# Antibody Fv replacements against a DUF4625 protein

The target is a DUF4625 domain-containing protein from Flavobacteriaceae.

Target (residues unprefixed): MKFLKQISVFFLLATAFVSCNDEDPDTDGPTIEITNISDNQEFKFGEDLVMNFMFTDQTGVYEYAYEIYSKDNLPKEFKVNQKLFDLQGYFTEINQIQTVILPEKSTNETYAEGDYLIKVQASDINQIVSTYYKPIRIVYPETQE

Starting Fv (heavy chain H: and light chain L:, each numbered sequentially): VH: QVQLQESGPGLVKPSETLSLTCTVSGFSISSDHIHWVRQAPGKGLEWLGVILPNGIPLYNTPFTSRLTISVDTSKNQFSLKLSSVTAADTAVYYCARTDNNFFSHWGQGTLVTVSS VL: EIVLTQSPDFQSVTPKEKVTITCRASQSVRRNLHWYQQKPDQSPKLLIKHASTLESGIPSRFSGSGSGTDFTLTINSLEAEDAATYYCQQDLFDHPTFGQGTKLEIK

All structures and outcomes here are computed predictions, not laboratory measurements.

## Variant 1

Binding is evaluated for D to N at H:99 and R to S at L:30, which are predicted to hurt it badly. H:D99 sits near the like-charged D28, while L:R30 forms a salt bridge with E63, hydrogen bonds to Q127 and lies against V129. The variant cannot be placed reliably, but serine is probably too short to preserve the arginine's contacts.

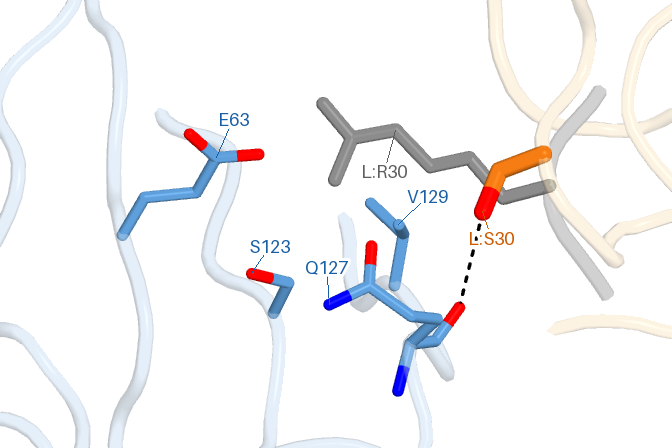
R to S at L:30 beside E63, Q127 and V129, with the old side chain gray, the new one orange and target residues blue. Each close-up shows one of several predicted models, with close polar atoms joined by dashes; the text goes by what most predictions agree on, which may be fewer bonds.

## Variant 2

Predicted affinity after D to Y at H:32, I to V at H:56 and F to Y at H:102 stands above that of the starting design. The smaller H:V56 still rests against K71 and P135, H:Y102 now grazes D28, and H:32 has no lasting contact either way. These contacts do not explain the gain. This becomes the working design.

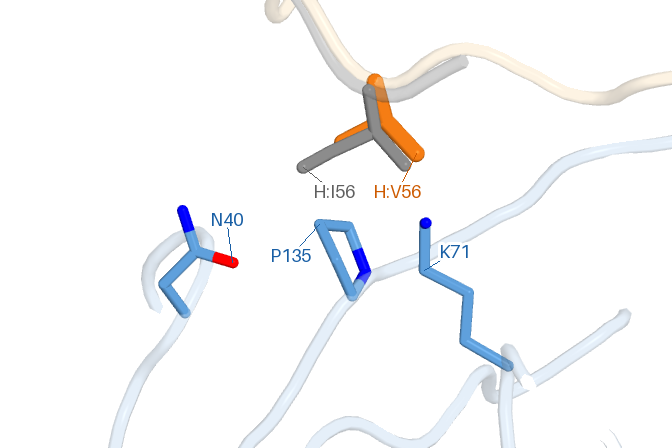
I to V at H:56 beside K71 and P135.

## Variant 3

After L to K at H:58, N to H at H:101, H to K at L:50 and L to I at L:92, modelled binding moves sharply downward from the working design. Beforehand, H:L58 lies against Y133, H:N101 and L:H50 hydrogen bond to the backbones of V129 and T27, and L:L92 touches V129. No dependable arrangement emerges afterward. The lysines may put charge beside nonpolar surfaces, but no replacement is isolated.

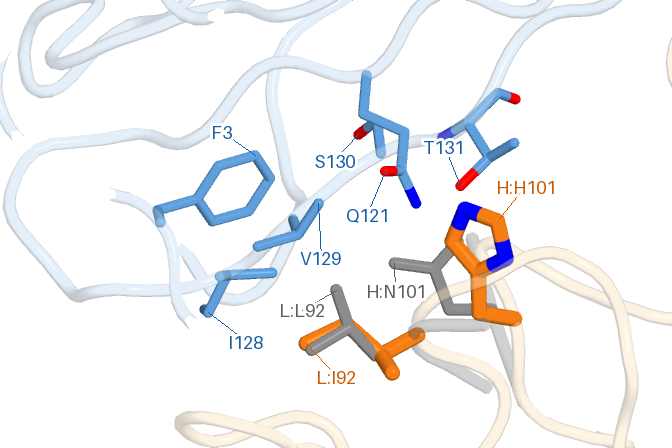
N to H at H:101 and L to I at L:92, overlaid on the earlier pose near Q121 and V129.

## Variant 4

Summary for N to Y at H:54 and Q to W at L:27: a predicted setback. H:Y54 still touches D39 but loses the asparagine's hydrogen bond to it, while neither L:27 residue engages the target. A small polar side chain may suit H:54 better than a bulky ring.

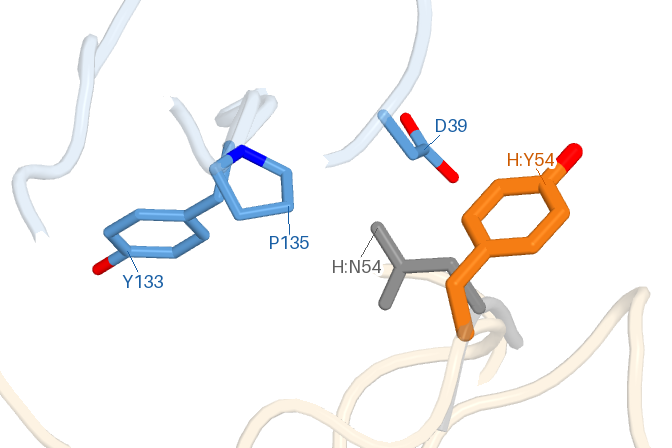
N to Y at H:54 beside D39, Y133 and P135.

## Variant 5

Binding is evaluated for P to T at H:57 and L to V at L:92, which are predicted to help it greatly. H:57 still only brushes K71. L:V92 keeps its backbone hydrogen bond to Q121 but leaves V129. Elsewhere, H:N54 trades D39 for a hydrogen bond to the Y133 backbone, H:V56 reaches L117, and L:D94 loses its backbone bond to Y133. Removing proline may let the heavy-chain loop settle differently, though either replacement could be responsible. Both join the working design.

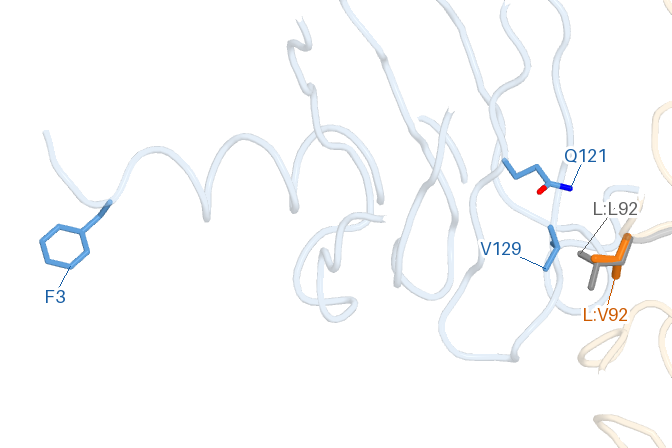
L to V at L:92 beside F3, Q121 and V129.

## Variant 6

Predicted affinity after N to Y at H:100 and D to L at L:91 stands far below that of the working design. H:N100 fits against S130 and hydrogen bonds to it, whereas L:D91 has no stable target contact. The variant's placement is uncertain, so crowding by tyrosine is only a possibility.

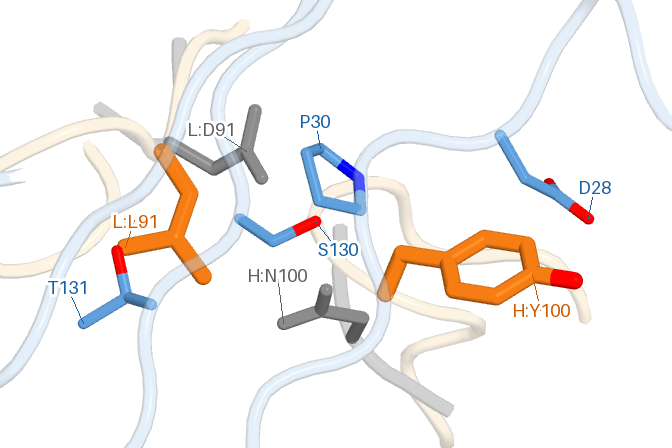
N to Y at H:100 and D to L at L:91, overlaid on the earlier pose near S130 and T131.

## Variant 7

After D to N at H:99, R to S at L:30, R to K at L:31 and V to L at L:92, modelled binding moves downward. L:S30 hydrogen bonds to the Q127 backbone but gives up E63 and V129. L:K31 still touches Q127 but loses hydrogen bonds to the N126 and Q127 backbones. These losses seem to outweigh L:L92 regaining V129 and L:S67 bonding to Q127. H:99 remains disengaged.

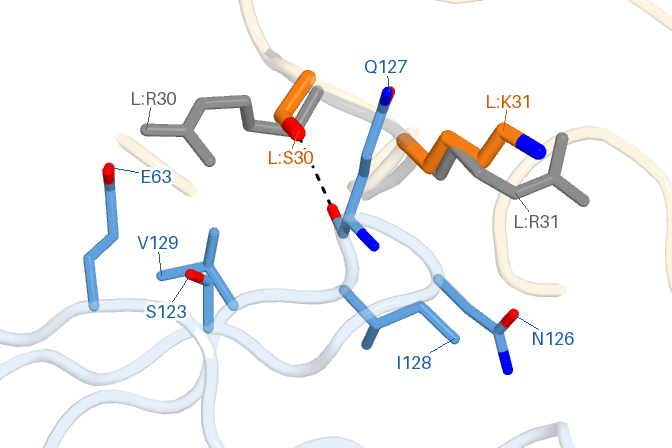
R to S at L:30 and R to K at L:31 beside E63, N126 and Q127.

## Variant 8

Summary for N to E at H:101 and R to E at L:30: a large predicted setback. In the working design, H:N101 hydrogen bonds to the V129 backbone and L:R30 pairs with E63. The variant yields no trustworthy complex, plausibly because its glutamates face acidic neighbors such as E63 and D28.

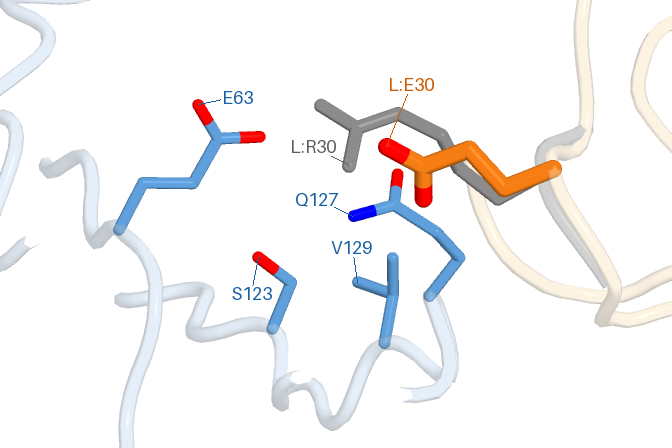
R to E at L:30, overlaid on the earlier pose near E63, Q127 and V129.

## Variant 9

Binding is evaluated for T to Y at H:57, K to H at L:49 and V to G at L:92, which are predicted to hurt it severely. H:Y57 still grazes K71, framework residue L:H49 gains contact with T27, and L:G92 keeps the backbone bond to Q121. The contacts do not account for the drop, though glycine may loosen its loop.

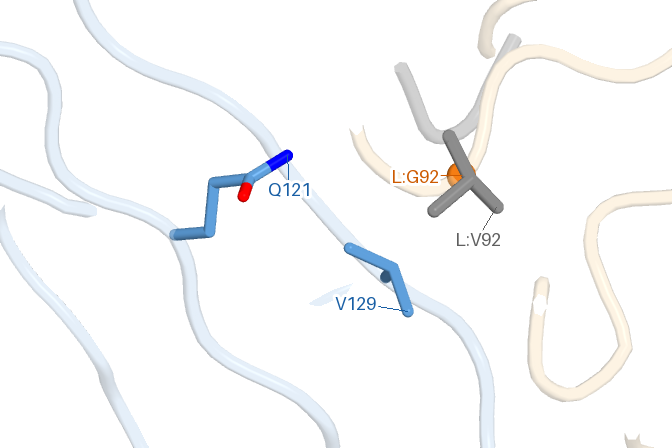
V to G at L:92 beside Q121 and V129.

## Variant 10

Predicted affinity after H to D at H:33, N to H at H:101, R to Y at L:30 and P to W at L:96 stands above that of the working design. The binder shifts. L:Y30 gives up the E63 salt bridge and Q127 hydrogen bond, but its ring lies against L4, Q127 and V129, and it hydrogen bonds to the L4 backbone. L:F93 also meets F3. H:H101 exchanges the V129 backbone bond for glancing contacts, while H:33 and L:96 stay disengaged. Reaching the target's N-terminal segment may explain the gain. All four replacements carry forward.

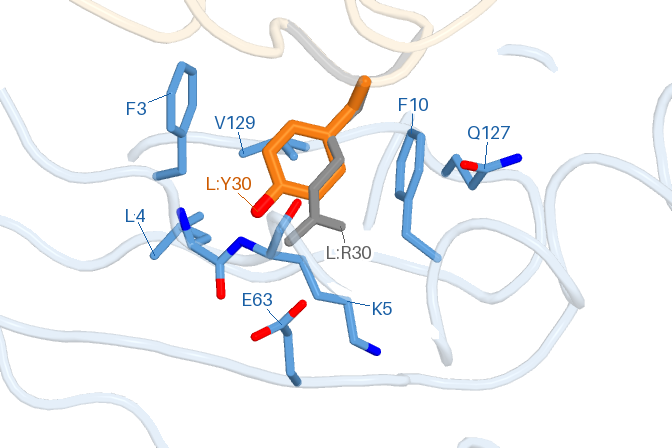
R to Y at L:30 near L4, E63, Q127 and V129, with the old binder overlaid on the new pose.

## Variant 11

After N to K at H:54, H to L at H:101 and Q to M at L:27, modelled binding moves steeply downward. H:K54 swaps the Y133 backbone bond for a salt bridge with D39, H:L101 only skims V129 and T131, and L:M27 no longer brushes M1 and K2. The binder shifts, so H:N100 bonds to D28 while L:H50 and L:T53 release T27. The new salt bridge apparently cannot compensate.

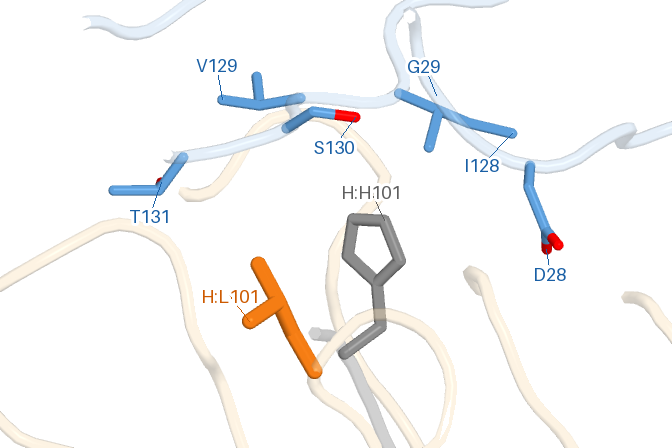
H to L at H:101 beside D28, V129 and T131.

## Variant 12

Summary for H to L at H:101, Q to L at L:27, K to T at L:49 and D to M at L:94: a large predicted setback. H:L101 loses the histidine's faint contacts with D28, G29 and I128. L:27 and L:49 disengage, and L:M94 merely grazes K119 and Y133. Again the binder shifts, H:N100 bonds to D28 and L:T53 leaves T27. This repetition casts suspicion on H:L101 without isolating it.

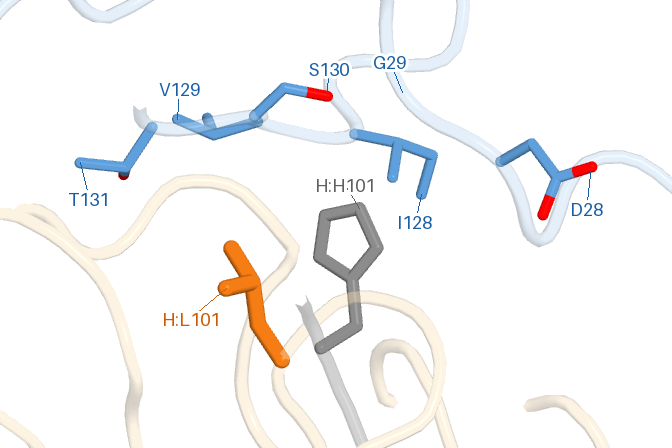
H to L at H:101 beside V129, S130 and T131.

## Variant 13

Binding is evaluated for L to F at L:54, F to A at L:93 and H to T at L:95, which are predicted to make little difference. L:A93 loses F3, L:T95 loses the hydrogen bond to Y133, and L:54 remains out of contact. In the shifted complex, H:N54 meets P135, and L:D94 bonds to Y69 and touches K119, perhaps offsetting the losses. The working design stays unchanged.

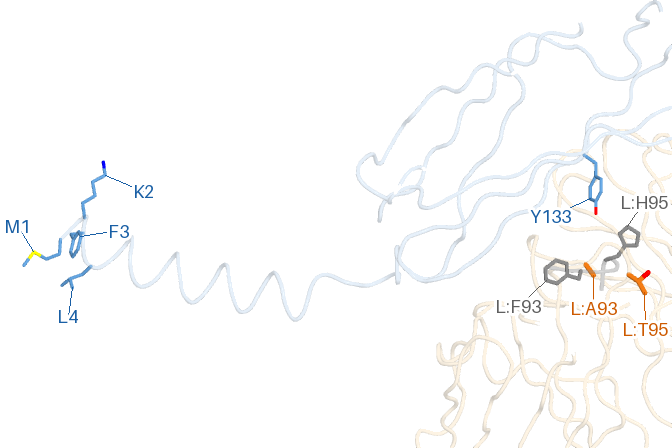
F to A at L:93 and H to T at L:95 beside F3 and Y133.

## Variant 14

Predicted affinity after V to I at H:56, Y to E at H:102, L to P at L:54 and D to G at L:91 stands far below that of the working design. H:I56 adds Y133 to its neighbors, while H:102 and L:91 lose slight contacts with D28 and T131. The binder shifts, gaining hydrogen bonds to Q127, V129 and T131 but parting L:F93 from F3. The cause is unclear: glutamate may be repelled by D28, or proline and glycine may disturb their loops.

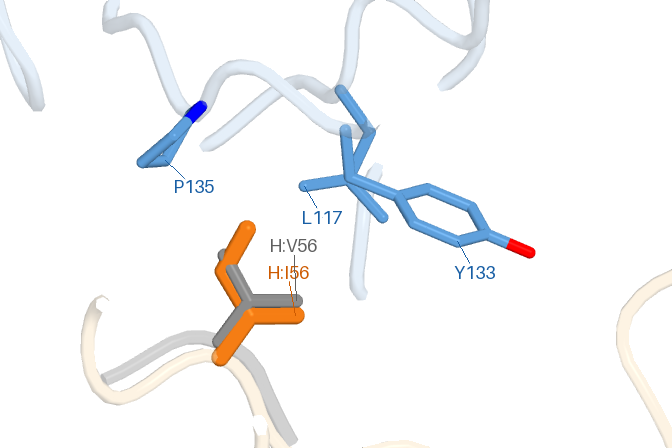
V to I at H:56 beside L117, Y133 and P135.

## What the target favors

Variant 10 is the best design, with predicted binding far above the start. It includes the replacements from variants 2 and 5.

Final Fv: VH: QVQLQESGPGLVKPSETLSLTCTVSGFSISSYDIHWVRQAPGKGLEWLGVILPNGVTLYNTPFTSRLTISVDTSKNQFSLKLSSVTAADTAVYYCARTDNHYFSHWGQGTLVTVSS VL: EIVLTQSPDFQSVTPKEKVTITCRASQSVYRNLHWYQQKPDQSPKLLIKHASTLESGIPSRFSGSGSGTDFTLTINSLEAEDAATYYCQQDVFDHWTFGQGTKLEIK

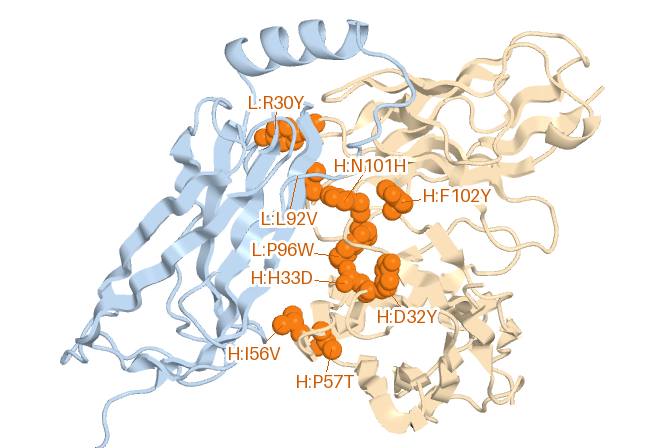
The final complex, with the target pale blue, the binder pale orange and side chains that differ from the start as orange spheres.

The predictions favor nonpolar packing combined with hydrogen bonds to the target's backbone. Around Q127 to V129, that means an aromatic L:Y30 that also reaches L4, arginine at L:31, a small amide at L:N32 and a compact, branched L:V92. Around Y133, P135 and L117, they favor aliphatic H:L52, H:V56 and H:L58, with a small polar H:N54. Polar L:H50 and L:T53 hold T27, whereas the contacts of L:F93 and L:H95 appear exchangeable.

Because replacements come in groups, the cautions are tentative. The predictions disfavor variants with new glutamates near D28 or E63, serine at L:30, large side chains at H:54 or H:100, leucine at H:101, or glycine at L:91 or L:92.